Mutations in a minibinder designed against peptidyl-prolyl cis-trans isomerase C

The target was peptidyl-prolyl cis-trans isomerase C.

Target sequence: MTSVNASHILVKTEKEALDILHQIVAKEITFEDAARKYSFCPSKRQGGSLGNFGKGMMVQEFEEACFSDKNKVGDVVGPIKTQFGFHLIKINSRN

Starting binder sequence: DEEEEGRFRLVRRRFYDEDTGEEISIEIMIDLEEMPAMFMFRRRGRWRAMMASNASAILEALRKSRVLRRRTFERLKRIIEEILRQ

Co-folded model of the target and the binder:
């Protein structure tokens, strides 16, 4: 596994991330619309899309979540804490 | 363009690559306190993102990826260095 395509939602608190995750799991909002509405990352304009990336391009906690065999394509992973805040991550594809 | 989001500064720049005639858009989120940075750029309608503990790591990853031609990379490097001094 050498690359991942993923999207994310970045928020400031774990509570915000959990509230958003609940809405996504309940299908009250799509992941992409939640990114547009709630994320403070510039990727929000692209529905949270980060494109393709390999190892060494993201901070450790984010990379571990994306490259772990325990997380399946299509899953929403998180909240994952990084120095930026709290992330929800959708794994779109893997190579 | 610059915005602040808590302790983060969001910086947006656009420039034309004189060699290719393409517009390159850059969006950077910088932690004003710790120097971690998230970097996104758009070329030919595609976004790429990097998140690193510092801007030097972003620049090195971008250099190694060879996504940009050397002249374009050097121009981007100067822009990023200028942003970080603000």
């Amino acid at each position: 596994m050498t690359s991942v395509n993923a999207s994310h939602i970045l928020v400031k608190t774990e509570k915000e991330a959990l509230d958003i995750l609940h809405q996504i799991v309940a299908k009250e909002i799509t992941f992409e619309d939640a990114a547009r509405k709630y994320s403070f990352c510039p990727s929000k304009r692209q529905g949270g899309s980060l494109g393709n990336f390999g190892k060494g391009m993201m901070v450790q906690e984010f990379e571990e979540a994306c490259f772990s065999d325990k997380n399946k394509v299509g899953d929403v992973v998180g909240p994952i804490k990084t120095q930026f805040g709290f992330h929800l991550i959708k794994i779109n594809s893997r190579n | 363009d610059e915005e602040e989001e808590g302790r983060f500064r969001l910086v947006r720049r656009r420039f034309y690559d004189e060699d290719t005639g393409e517009e390159i858009s850059i969006e950077i989120m910088i932690d004003l306190e710790e120097m971690p940075a998230m970097f996104m750029f758009r070329r030919r309608g595609r976004w790429r993102a990097m998140m690193a503990s510092n801007a030097s790591a972003i620049l090195e990853a971008l250099r190694k990826s060879r996504v940009l031609r050397r002249r374009t990379f050097e121009r981007l490097k100067r822009i990023i260095e200028e942003i970080l001094r603000q």

All structures and binding outcomes described here came from computational prediction, and none was measured.

The first mutant, E5Y/L10A, changed the binder's first and second strands. Neither old residue had an assignable partner, because the starting design could not be placed reliably on the target. Computed binding stayed about level. Y5 lay against target F40 and hydrogen-bonded to target R45, while A10 only grazed target P42. These contacts brought no clear gain, and the starting design remained the template, the best design so far on which each mutant was built.

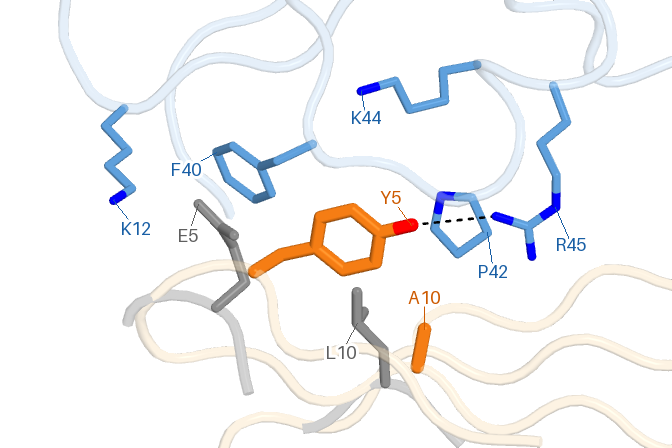
E5Y/L10A near target K12, F40, P42, K44 and R45, with old side chains in gray, new ones in orange and target residues in blue. Dashes in these pictures mark polar contacts in a single prediction; the text follows the consensus of the predictions, so the two can differ.

R7K/A52G altered a loop and the fifth strand of the binder, again at residues without defined contacts. This mutant came out far ahead in the prediction and became the template. K7 made only slight contact with target Q83, as did G52 with target V59 and F84. Removing a methyl group may have let the fifth strand settle closer to the target, but the two mutations were not tested apart.

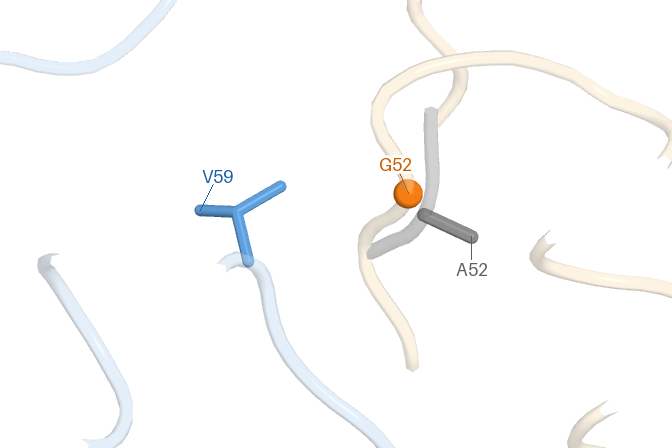
A52G beside target V59.

M51L replaced a fifth-strand methionine that formed backbone hydrogen bonds with target M57 and V59 and nestled among M58, V59, F62, F84 and H87. Computed binding went down sharply. The mutant had no dependable placement on the target and was discarded. Leucine is similarly hydrophobic but shorter and branched, so this pocket probably needed the reach and flexibility of methionine.

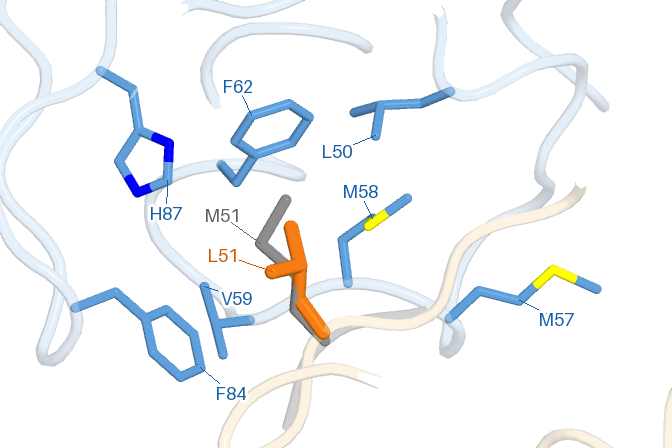
M51L with target L50, M57, M58, V59, F62, F84 and H87.

In F8Y/W47R, the binder's second-strand F8 had rested on target F40 and F84, and its fifth-strand W47 on target Q46. The pair fell far behind in the prediction and was not kept. Y8 retained both aromatic partners, and R47 still met Q46 while adding a hydrogen bond to target S49. Elsewhere, binder M40 reached target C41 and binder A61 left target M57. These shifts did not explain so large a loss, and either mutation could have caused it.

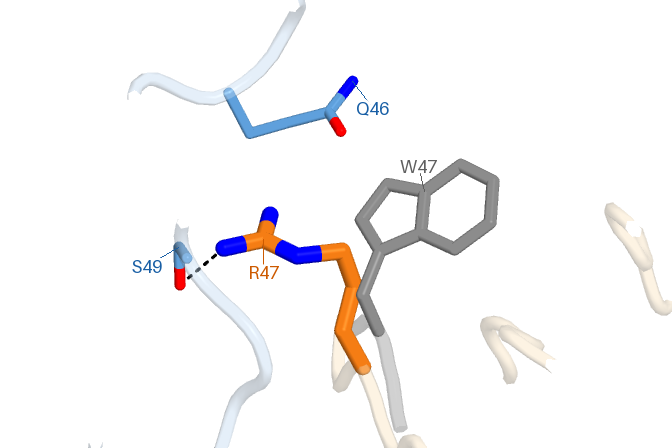
W47R next to target Q46 and S49.

M40F put a ring in the binder's fourth strand, where methionine had touched target P42 and S43. Computed binding was essentially unchanged, as was the template. The phenylalanine contacted target C41 and P42, and binder W47 gained contacts with target L50 and the backbone of S49. However, binder M38 lost target C41 and binder A61 lost target M57. The site appeared to accept a larger hydrophobic group, with gains and losses roughly cancelling.

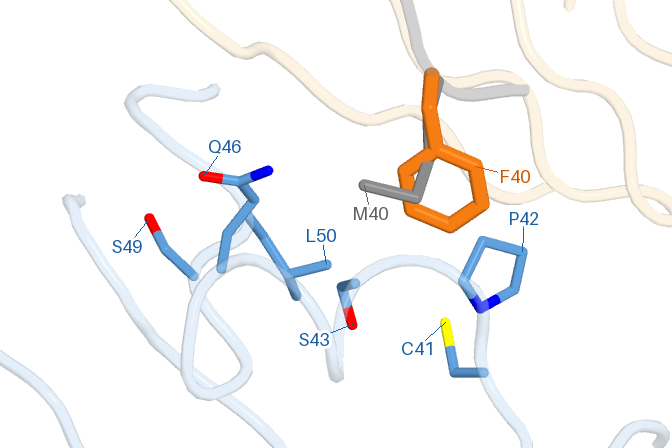
M40F with target C41, P42, S43, Q46, S49 and L50.

F8Y/R12K changed two second-strand residues of the binder: F8, which lay against target F40 and F84, and R12, whose positive charge sat near target R45. The mutant came out behind in the prediction and was dropped. Y8 kept the same partners and lysine preserved the like-charge pairing, while binder S53 lost a hydrogen bond to target Q83 and binder A61 lost target M57. Both mutants containing F8Y had fared poorly, suggesting that a hydroxyl suited this nonpolar patch badly, although F8Y was never tested alone.

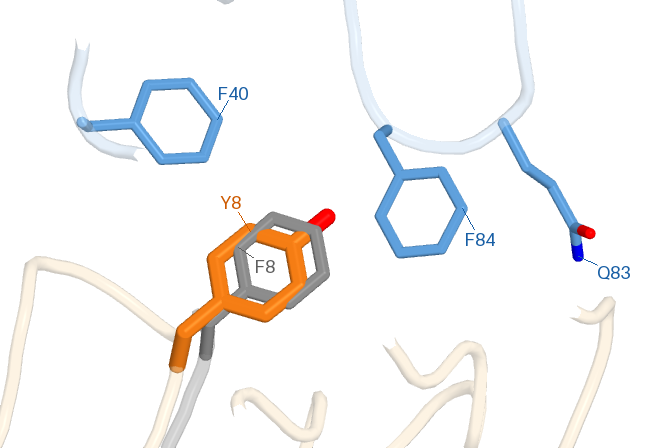
F8Y beside target F40, Q83 and F84.

S56Y lay in the binder's first helix, where serine had no persistent contact with the target. Computed binding went up, and the mutation was carried forward. Tyrosine had no lasting target partner either. Elsewhere, binder M40 gained target C41, and binder W47 gained target L50 and a hydrogen bond to the backbone of S49, while the binder's S53 and A61 lost target Q83 and M57, respectively. The benefit was presumably indirect, perhaps through the way the helix supported the binder's strands.

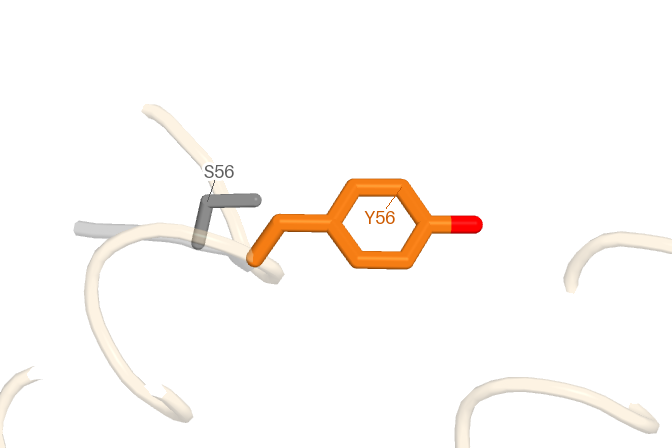
S56Y, with no target residue near enough to be drawn.

A37V enlarged a fourth-strand alanine of the binder that just brushed target F84. In the prediction, this mutant came out behind the template and was set aside. Valine made the same marginal contact. Although β-branched residues generally suit strands, that brought no benefit here, and the contacts offered no explanation for the decline.

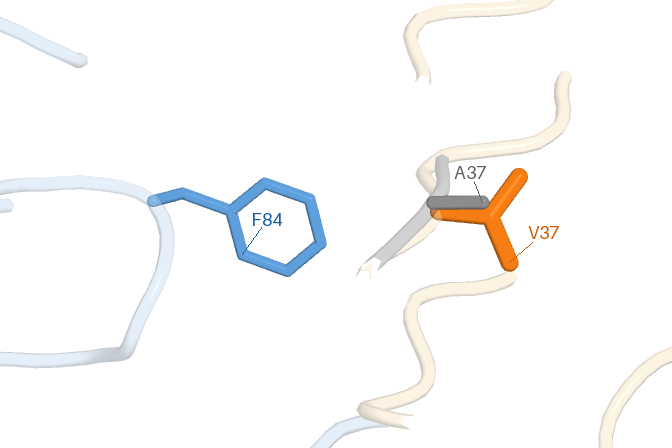
A37V near target F84.

A37I placed isoleucine at the same binder position, on the fringe of target F84. Computed binding hardly moved, so alanine was retained. I37 also only skimmed F84, and binder M51 lost its packing against target V59. Since isoleucine is larger than valine and also β-branched, neither bulk nor branching alone could account for the valine result.

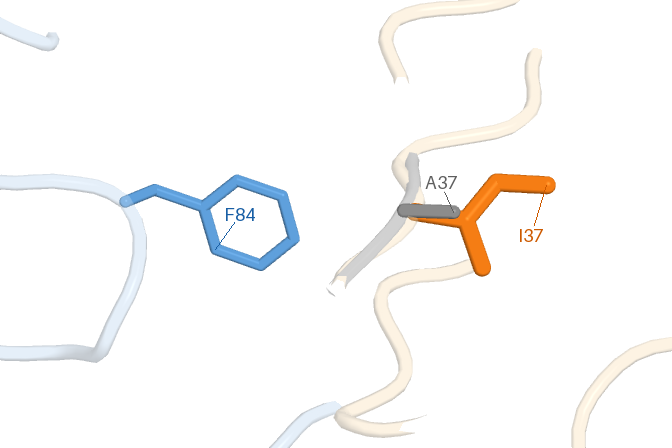
A37I near target F84.

W47D removed a fifth-strand tryptophan that by now leaned on target Q46 and L50 and hydrogen-bonded to the backbone of S49. The mutant came out ahead in the prediction and became the template. D47 hydrogen-bonded to target S49 and made a backbone hydrogen bond with target N52. Binder M29 gained target L10, binder M40 gained target L50, and binder R42 hydrogen-bonded to target Q46, although the salt bridge from binder E27 to target R45 was lost. A small polar residue may have allowed closer strand pairing and left room for its neighbors.

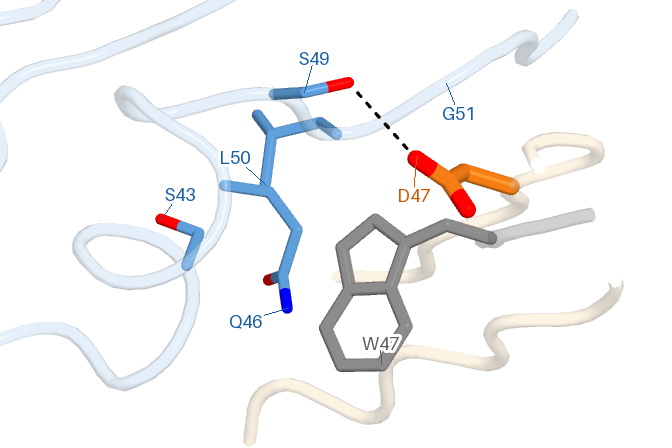
W47D with target S43, Q46, S49, L50 and G51.

D47R reversed the charge of the binder residue that had just been bonded to target S49 and N52. Computed binding went down, and aspartate stayed. R47 lay against target Q46 without either hydrogen bond. Binder R42 lost Q46 and binder M40 lost target L50, while binder E27 regained its salt bridge to target R45. Like tryptophan, the long arginine seemed to take the place beside Q46 that R42 could otherwise use, and it may also have repelled R42.

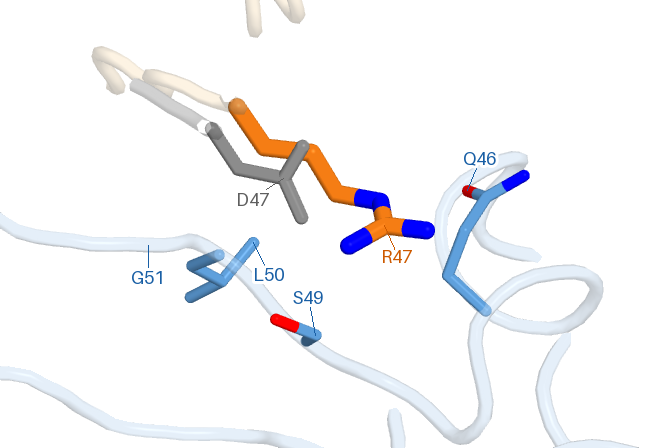
D47R with target Q46, S49, L50 and G51.

F8D/E27S replaced the binder's F8, then in contact with target F84, and its third-strand E27, which rested on target P42. The result was a large drop in computed binding, and the mutant was rejected. No reliable complex was obtained, so new contacts could not be assigned. A carboxylate would be a poor substitute for a ring beside target F84, but shortening E27 might also have contributed.

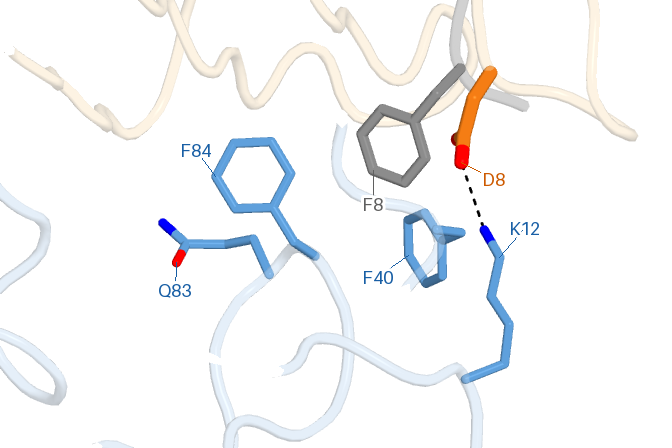
F8D with target K12, F40, Q83 and F84.

R12Q/G52S removed the binder's positive charge near target R45 and added a side chain to G52, which lay at the edge of target V59 and F84. This mutant came out far behind in the prediction and was not retained. Q12 hydrogen-bonded to R45, an apparently favorable exchange, and S52 kept the faint contacts of glycine. Together with the earlier gain from R7K/A52G, this suggested little room at binder position 52, though neither mutant isolated that position.

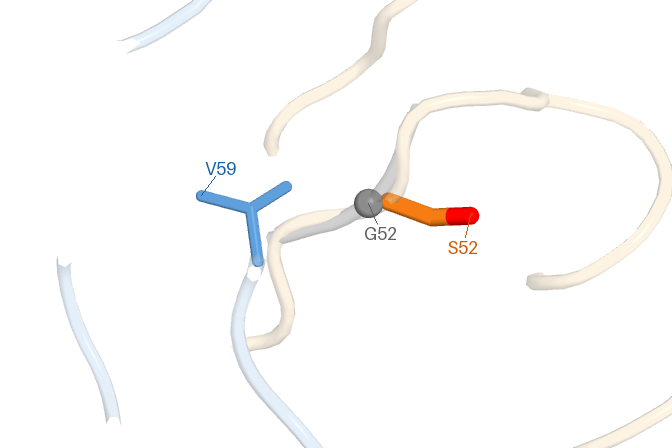
G52S beside target V59.

F8W/V67I enlarged two hydrophobic residues of the binder: F8, which touched target F84, and V67, a loop residue with no stable target partner. Computed binding went up, and both mutations entered the template. W8 spanned target F40 and F84, and I67 reached target M57. Each plausibly covered more nonpolar surface, so the gain could not be assigned to either alone.

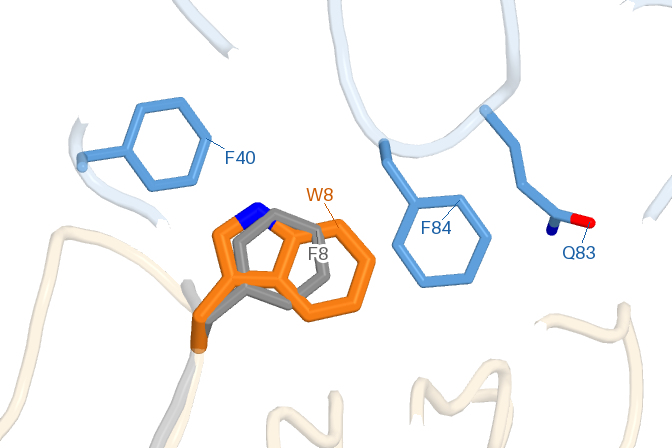
F8W with target F40, Q83 and F84.

E27K reversed the charge of the binder's third-strand glutamate, which lay against target P42. The prediction placed the mutant behind the template, and glutamate was kept. K27 still touched P42 and hydrogen-bonded to target Q46, and binder D47 recovered a hydrogen bond to target S49. However, binder R42 lost Q46 and binder M40 lost target L50. Lysine probably competed with R42 for Q46, and its charge was a poor match for nearby target R45.

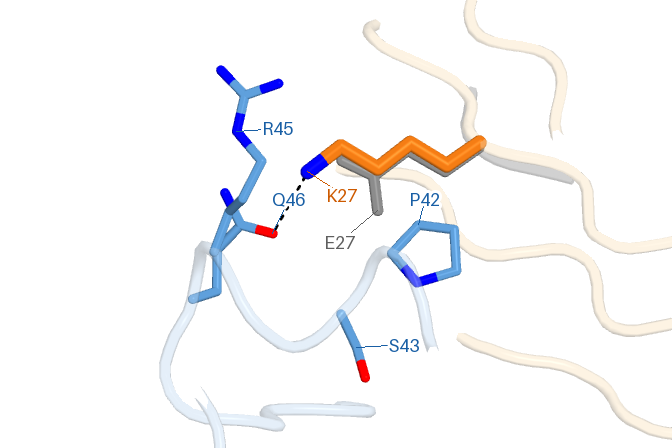
E27K with target P42, S43, R45 and Q46.

L10W introduced a large ring in the binder's second strand, where leucine had contacted target P42. Computed binding went down steeply, and the template was left as it was. W10 touched target F40, C41 and P42 and hydrogen-bonded to the backbone of F40, while binder E27 formed a salt bridge with target R45. The added contacts did not account for the loss. One possibility was that the indole was too bulky to sit against this target loop without strain.

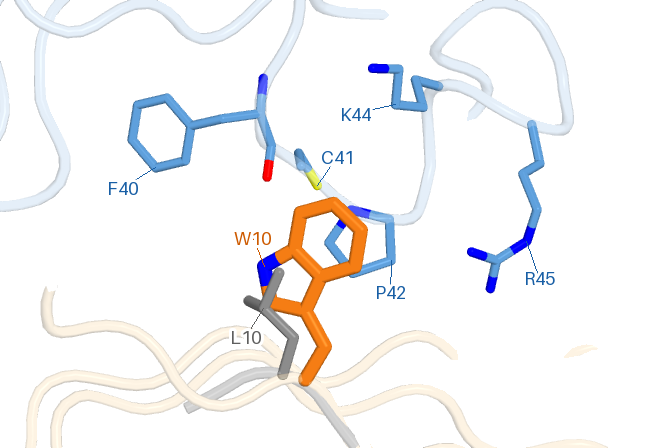
L10W with target F40, C41, P42, K44 and R45.

E27Y/A49V changed the binder's E27, next to target P42, and its fifth-strand A49, which both touched target L50 and shared a backbone hydrogen bond with it. The mutant trailed far behind in the prediction and was discarded. Its position on the target was too uncertain to define contacts. Valine may have crowded the closely paired backbones, or tyrosine may have fitted poorly beside P42; the two effects could not be separated.

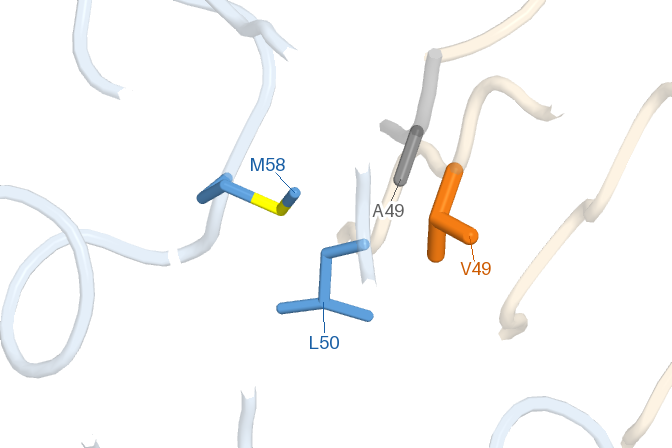
A49V beside target L50 and M58.

E5D/I67V shortened two binder side chains. First-strand E5 had lain against target K12 and F40 and formed a salt bridge with K12, and I67 had touched target M57. Computed binding went down, so neither mutation was kept. D5 preserved the salt bridge and the F40 contact, and binder E27 paired with target R45, but V67 no longer held M57. This was consistent with a useful role for I67, although the shorter acid might have shared the cost.

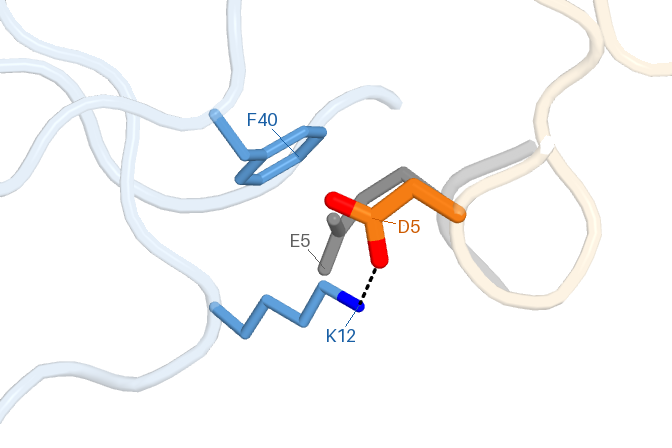
E5D with target K12 and F40.

M40L/R42F altered the binder's fourth strand. M40 had contacted target C41, P42, S43 and L50, while R42 had lain along target Q46 and hydrogen-bonded to both Q46 and the backbone of S49. The mutant came out far behind in the prediction and was rejected. L40 kept only P42 and S43, and F42 touched Q46 without hydrogen bonding. Binder D47 lost its backbone bond to target N52 and binder M51 lost target V59, though binder E27 gained the salt bridge to target R45. Reduced hydrophobic reach and lost hydrogen bonds may together have loosened the neighboring fifth strand.

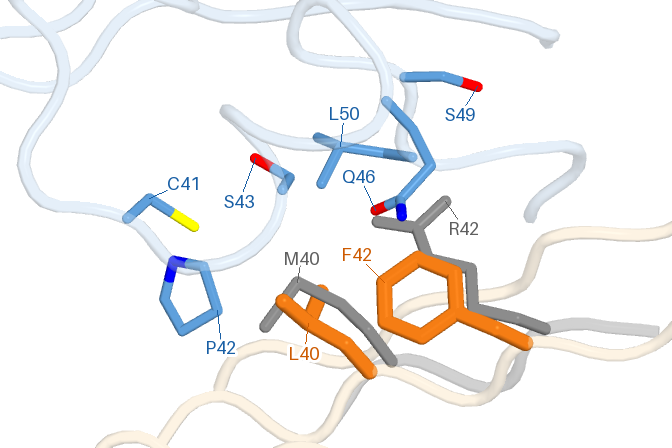
M40L/R42F with target C41, P42, S43, Q46, S49 and L50.

The best design overall carried R7K, F8W, W47D, A52G, S56Y and V67I. It came out far ahead of the starting design in the prediction, with a confidently modelled interface.

Final binder sequence: DEEEEGKWRLVRRRFYDEDTGEEISIEIMIDLEEMPAMFMFRRRGRDRAMMGSNAYAILEALRKSRILRRRTFERLKRIIEEILRQ

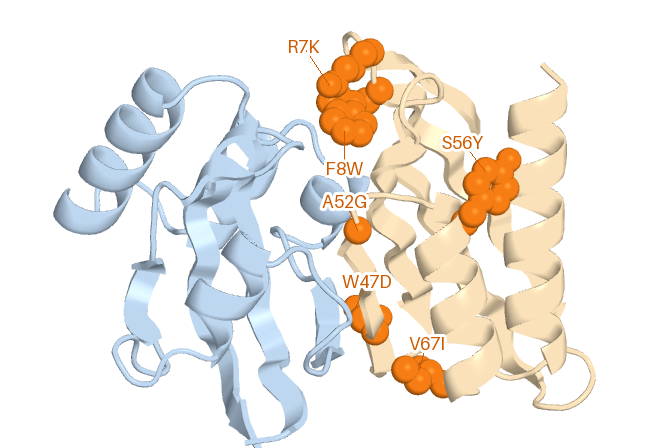
The whole final complex, with the target in pale blue, the binder in pale orange and side chains that differ from the start as orange spheres.

Overall, the predictions favored a binder whose fifth strand made backbone hydrogen bonds through D47, A49 and M51 to target N52, L50, M57 and V59. Methionine at binder position 51 occupied the pocket lined by target M58, V59, F62, F84 and H87, where even leucine failed to substitute. Short, acidic aspartate was preferred to tryptophan or arginine at 47. Alanine at 49 and glycine at 52 also appeared preferable, on evidence from double mutants only.

Around this strand, the predictions favored hydrophobic coverage, with binder W8 and M29 against target F40 and F84, binder L10 and M40 against target P42, binder M38 against target H8, C41 and F84, and binder M50 and I67 against target M57. The favored polar contacts joined binder E5 to target K12 and binder R42 to target Q46 and S49. Tyrosine at 56 helped without steadily touching the target. Mutations to avoid were tryptophan at binder position 10, lysine at 27, valine at 37 and, less certainly, tyrosine or aspartate at 8 and the loss of arginine at 42. Extra contacts alone were a poor guide, since the salt bridge from binder E27 to target R45 reappeared repeatedly in mutants whose computed binding went down.